# Editing a minibinder against a dodecin domain-containing protein

The target is a bacterial dodecin domain-containing protein.

Target sequence: MTDHVYRLTEVVGSSETSVDDAIRTAVAKAAQTIRNIEWFQTQEIRGHVEDGAVQHFQVTMKIGFRVD

Starting binder sequence: GEAERQRRFQRAYREVAALFAEAFRERGFEVEVEVDDENGILIASKDERAADVFYDIDLEMRRKLRAIDPEAYRAVDFVFFRGPNRPKLNR

This is the structural model for those sequences.
Amino acid sequence: MTDHVYRLTEVVGSSETSVDDAIRTAVAKAAQTIRNIEWFQTQEIRGHVEDGAVQHFQVTMKIGFRVD
Amino acid sequence: GEAERQRRFQRAYREVAALFAEAFRERGFEVEVEVDDENGILIASKDERAADVFYDIDLEMRRKLRAIDPEAYRAVDFVFFRGPNRPKLNR
Repeated sequence: MTDHVYRLTEVVGSSETSVDDAIRTAVAKAAQTIRNIEWFQTQEIRGHVEDGAVQHFQVTMKIGFRVD
Repeated sequence: GEAERQRRFQRAYREVAALFAEAFRERGFEVEVEVDDENGILIASKDERAADVFYDIDLEMRRKLRAIDPEAYRAVDFVFFRGPNRPKLNR
């Protein structure tokens, strides 16, 4: 393949622990079926708050990958 | 042992996965839901608007899973794939 085609998939990761865990988990699960993931781009960070405490994080992102 | 605990987790995840699909359907969305071998509950939809309701459904399902099996809850990963380039979940 002399040229690369890049594609995007949109993913929401959800984590009780942290934003970075949500991102890592989303990328890891995407990698089960997508080869050549090269980057992510965070689009939105949301979270649920209850009694003044953050209960979980939700990160919407695009994951970029090279199509072989 | 470890194998029995993982089977218990998988039963809890499958129960919650069915509730995920039902909750989306109640809101007018058809989604694919699958439990993987690594404590993942994976949801996929071609309809990008389904992501907007995922936030509330995620909260509901976390509460339900915690009530069913707190240990499985602490180990779970929820991931939502949206849009036309989403991975296929059936393998």

Every structure and binding outcome described here is a computed prediction, not a measurement.

## Step 1

How does the F80L variant compare with the starting design in affinity? It is predicted to outperform it by far, and becomes the incumbent, the design on which edits are tried. On the binder's third strand, Phe80 and Leu80 both pair backbones with target Val12 and rest against it. A branched aliphatic side chain may simply fit that valine better than a flat ring.

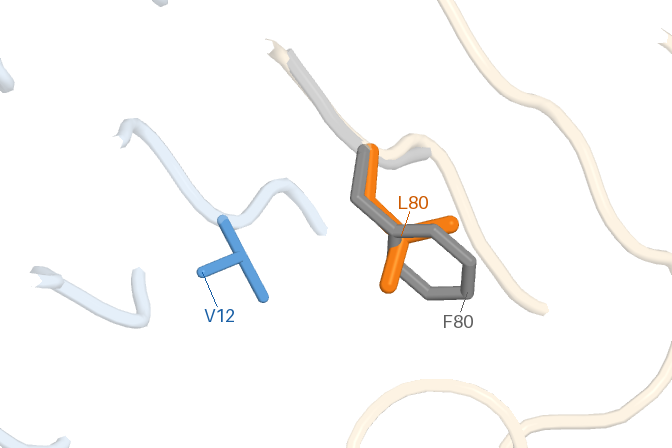
F80L beside target Val12, with the old side chain in gray, the new one in orange and the target in blue. Each close-up shows one of several predicted models, with close polar atoms joined by dashes; the description keeps to bonds found in a majority of the models.

## Step 2

Would F81W be worth keeping? No, predicted binding declines sharply. Binder Phe81 lies against target Val11, Lys29 and Ala30, spanning strand and helix. Tryptophan trades the Lys29 contact for one with target Thr9, suggesting that its larger ring cannot settle into the same space.

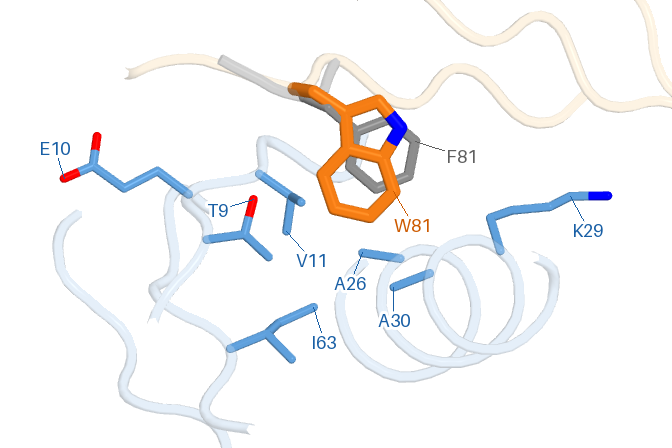
F81W among target residues including Thr9, Val11, Lys29 and Ala30.

## Step 3

Is the D58N variant a weaker or stronger partner? Weaker, the prediction suggests. Asp58, on the binder's second helix, hydrogen-bonds to target Ser14 and Gln58. Asparagine keeps only the Ser14 bond, and binder Arg62 loses its bond to that serine's backbone. The carboxylate probably helps organize this polar network.

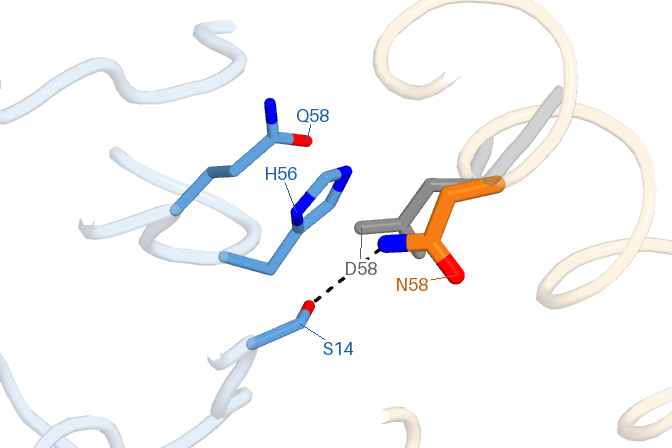
D58N with target Ser14, His56 and Gln58.

## Step 4

Is L80Y likely to harm binding? Yes, it is predicted to be very harmful. Tyrosine retains the contacts with target Val12, but binder Asp58 and Arg62 each lose a hydrogen bond to target Ser14, and binder Leu59 parts from target His56. The ring may be displacing the binder's second helix.

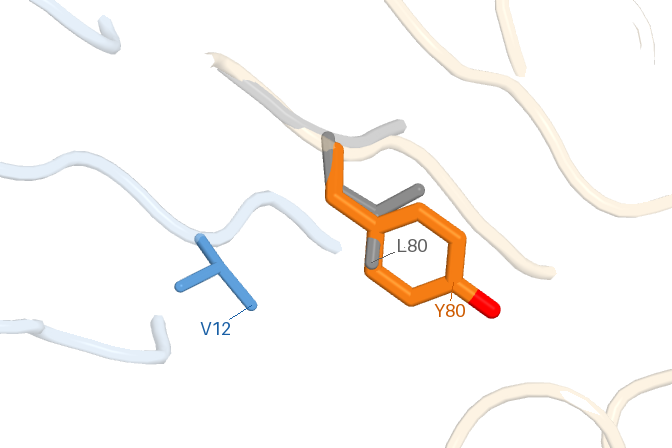
L80Y next to target Val12.

## Step 5

How does G40A compare with the incumbent in affinity? It comes out ahead in the prediction and is carried forward. On the binder's second strand, glycine and alanine alike only graze target Lys29. Elsewhere, binder Phe54 and Phe78 gain contact with target Ser14, and binder Asp77 bonds to target Thr25, while some contacts with target Lys29 and Gln32 disappear. The benefit seems indirect, perhaps from a less flexible strand.

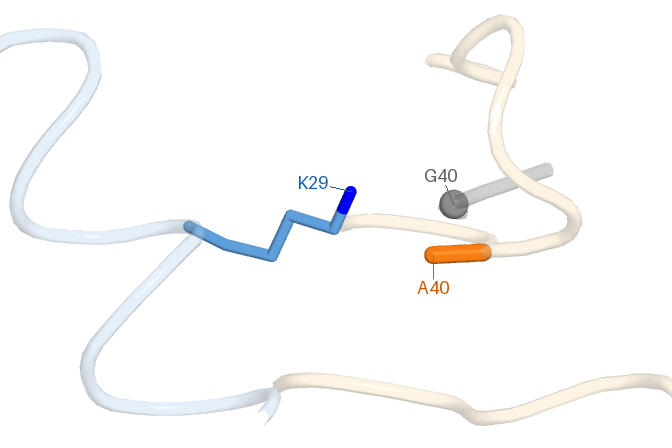
G40A near target Lys29.

## Step 6

If Y73L were adopted, would it be worth keeping? Yes, modelled binding improves, so it joins the incumbent. Tyr73, on the binder's third helix, touches and hydrogen-bonds to target Glu16. Leucine keeps only the touch, while binder Arg62 gains a salt bridge to Glu16. A side chain smaller than tyrosine may sit more comfortably here.

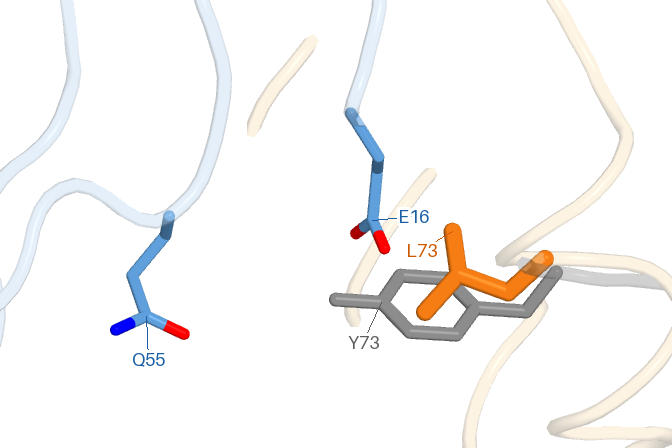
Y73L with target Glu16 and Gln55.

## Step 7

Does L59K make a weaker or stronger partner? Neither, by the prediction, so the incumbent stays. Binder Leu59 contacts target His48 and His56, whereas lysine reaches only His48. The salt bridge from binder Arg63 to target Glu50 also goes, but new contacts, including a hydrogen bond from binder Tyr55 to His48, may compensate.

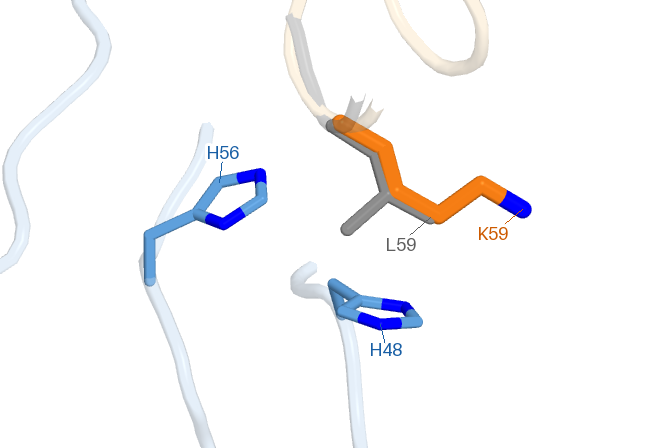
L59K alongside target His48 and His56.

## Step 8

Is D77P likely to hurt binding? Yes, it is expected to. Asp77, on the binder's third strand, hydrogen-bonds to target Ser15 and Thr25, though it lies near the like-charged target Asp21. Proline removes that repulsion and still touches Thr25, but makes neither bond, which probably costs more than it saves.

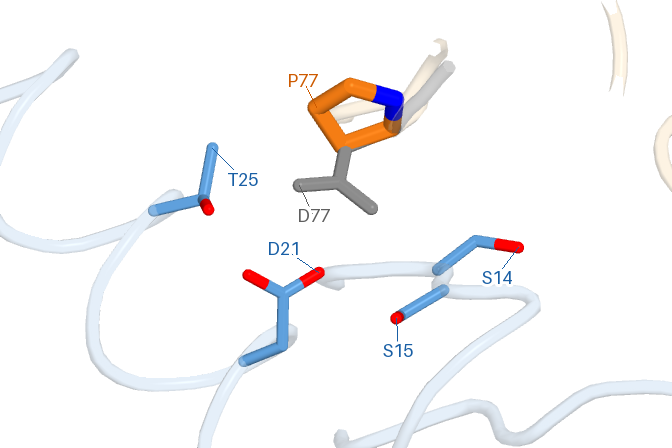
D77P amid target Ser14, Ser15, Asp21 and Thr25.

## Step 9

How does the R82A variant stand against the incumbent? Its predicted affinity is a close match, and the edit is not adopted. Arg82, in a binder loop, packs and forms a salt bridge with target Glu10. Alanine gives up both but keeps the backbone hydrogen bond, while binder Asn85 loses a bond to target Thr9. The charge pair apparently adds little.

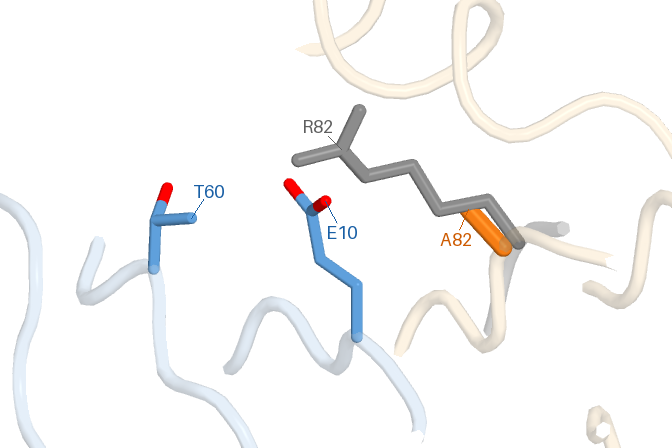
R82A with target Glu10 and Thr60.

## Step 10

Would F54Y be worth adopting? No, computed binding declines. Phe54, on the binder's second helix, leans on target Val12 and Ser14, and tyrosine keeps only the Val12 contact. Its added hydroxyl may be hard to accommodate in this packed spot.

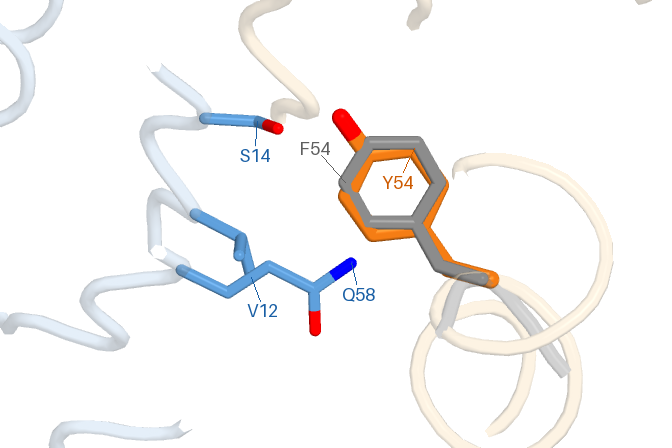
F54Y beside target Val12, Ser14 and Gln58.

## Step 11

Is the R82P variant a weaker or stronger partner? Stronger, as modelled, and it becomes the incumbent. Proline still touches target Glu10 but has neither arginine's salt bridge nor its backbone hydrogen bond. Binder Tyr55 leaves target Gln58 and bonds to target His48, and binder Asn85 again loses its bond to target Thr9. Since alanine brings no gain, proline's rigidity may be the advantage, holding the loop in a suitable shape.

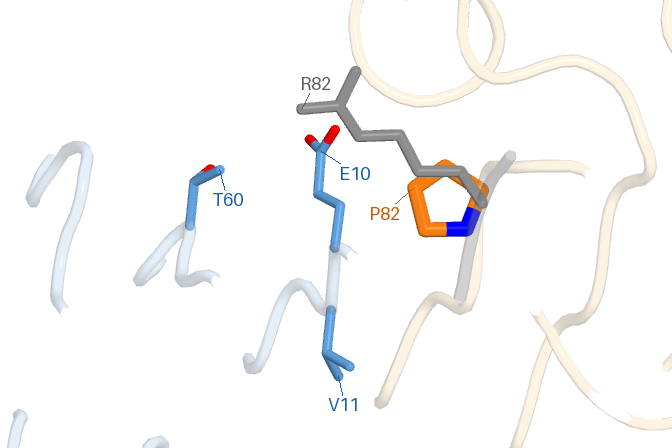
R82P near target Glu10, Val11 and Thr60.

## Step 12

Is D77L likely to be harmful? Yes, binding is predicted to suffer. Leucine lies against target Asp21 and Thr25 but lacks the hydrogen bonds that binder Asp77 makes to target Ser15 and Thr25. As with proline, nonpolar contact seems a poor substitute on this polar patch.

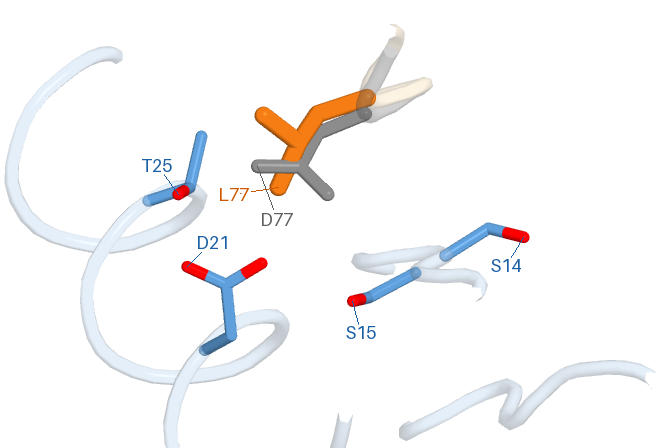
D77L with target Ser14, Ser15, Asp21 and Thr25.

## Step 13

How does L80W compare with the incumbent in affinity? It is predicted to fall short. The contacts with target Val12 persist, while binder Tyr55 swaps its hydrogen bond to target His48 for contact with target Gln58. Phenylalanine, tyrosine and tryptophan all trail leucine, which suggests that rings fit poorly here, although the direct contacts do not show why.

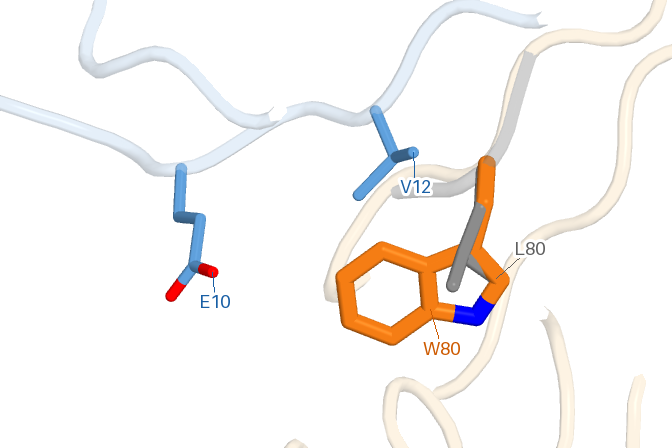
L80W beside target Glu10 and Val12.

## Step 14

If D36L were adopted, would it earn its place? No, predicted binding drops steeply. Asp36, in a binder loop, forms a salt bridge with Lys29 on the target's helix. Leucine can only rest against that lysine, so the lost charge pairing is the likely cause.

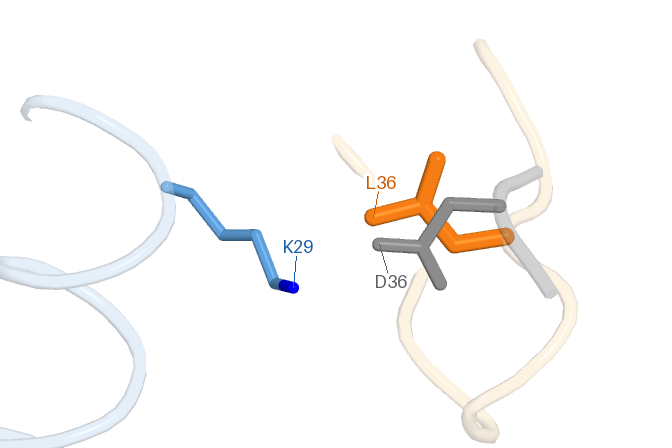
D36L next to target Lys29.

## Step 15

Does L73N give a weaker or stronger partner? Apparently neither in the prediction, so binder Leu73 remains. Asparagine keeps the contact with target Glu16 and adds a hydrogen bond, while binder Arg62 goes from a salt bridge with Glu16 to simple contact. With leucine and asparagine level and tyrosine behind, size may matter more here than polarity.

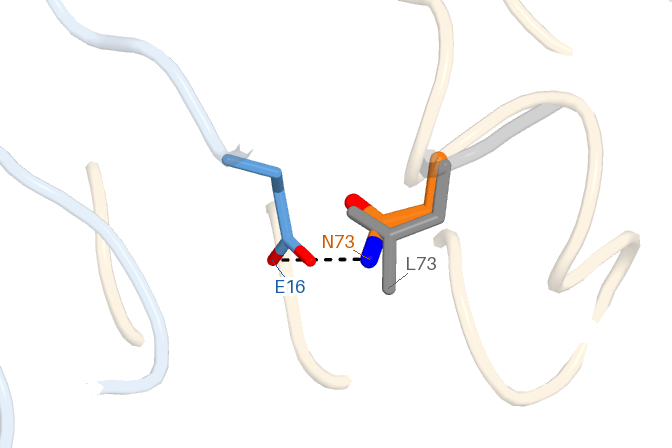
L73N with target Glu16.

## Step 16

Is F78R likely to damage binding? Yes, the predicted harm is large. Like binder Phe78, arginine pairs backbones with target Ser14 and lies against it, and it adds another hydrogen bond there and a salt bridge to target Glu16. However, binder Arg62 loses its bond to the Ser14 backbone, and binder Tyr55 its bond to target His48. Replacing a hydrophobic ring with a charge may unsettle the second helix enough to outweigh the gains.

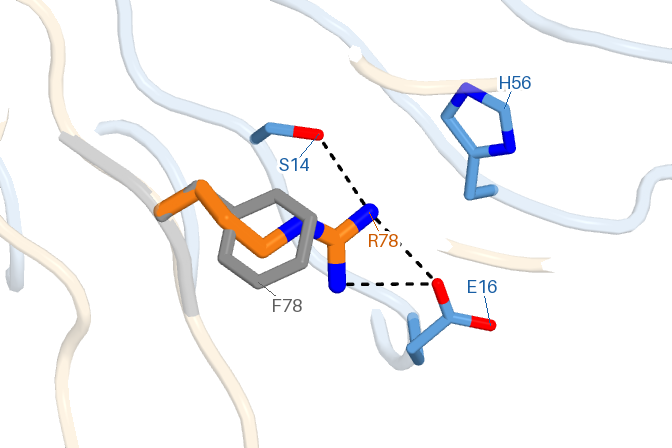
F78R among target Ser14, Glu16 and His56.

## The best design

The best variant carries G40A/Y73L/F80L/R82P. It is predicted to bind far better than the start, and its interface is modelled with confidence.

Final binder sequence: GEAERQRRFQRAYREVAALFAEAFRERGFEVEVEVDDENAILIASKDERAADVFYDIDLEMRRKLRAIDPEALRAVDFVLFPGPNRPKLNR

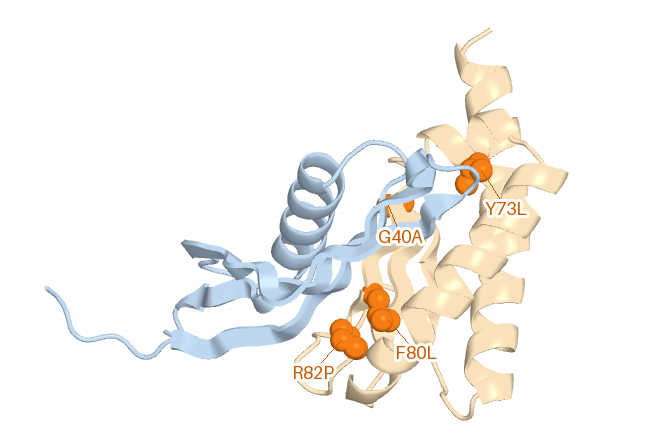
The final complex, with the target in pale blue, the binder in pale orange and side chains that differ from the start as orange spheres.

## What this target wants from a binder

The predictions favor a binder strand that pairs with the target's, through backbone bonds from positions 78 and 80 to target Ser14 and Val12. Around it they prefer hydrophobic side chains of particular shapes: leucine at binder position 80 and phenylalanine at 54, 78 and 81.

They also favor aspartate at three binder positions: 36 to pair with target Lys29, 58 to bond with target Ser14 and Gln58, and 77 to bond with target Ser15 and Thr25. Alanine at 40, leucine or asparagine at 73 and proline at 82 support the modelled interface, while 59 tolerates leucine or lysine.

The predictions argue against aromatic rings at 80, tryptophan at 81, tyrosine at 54, arginine at 78 and the neutral replacements tried for those aspartates. An added salt bridge is no guarantee of better predicted binding, since its worth appears to depend on what it displaces.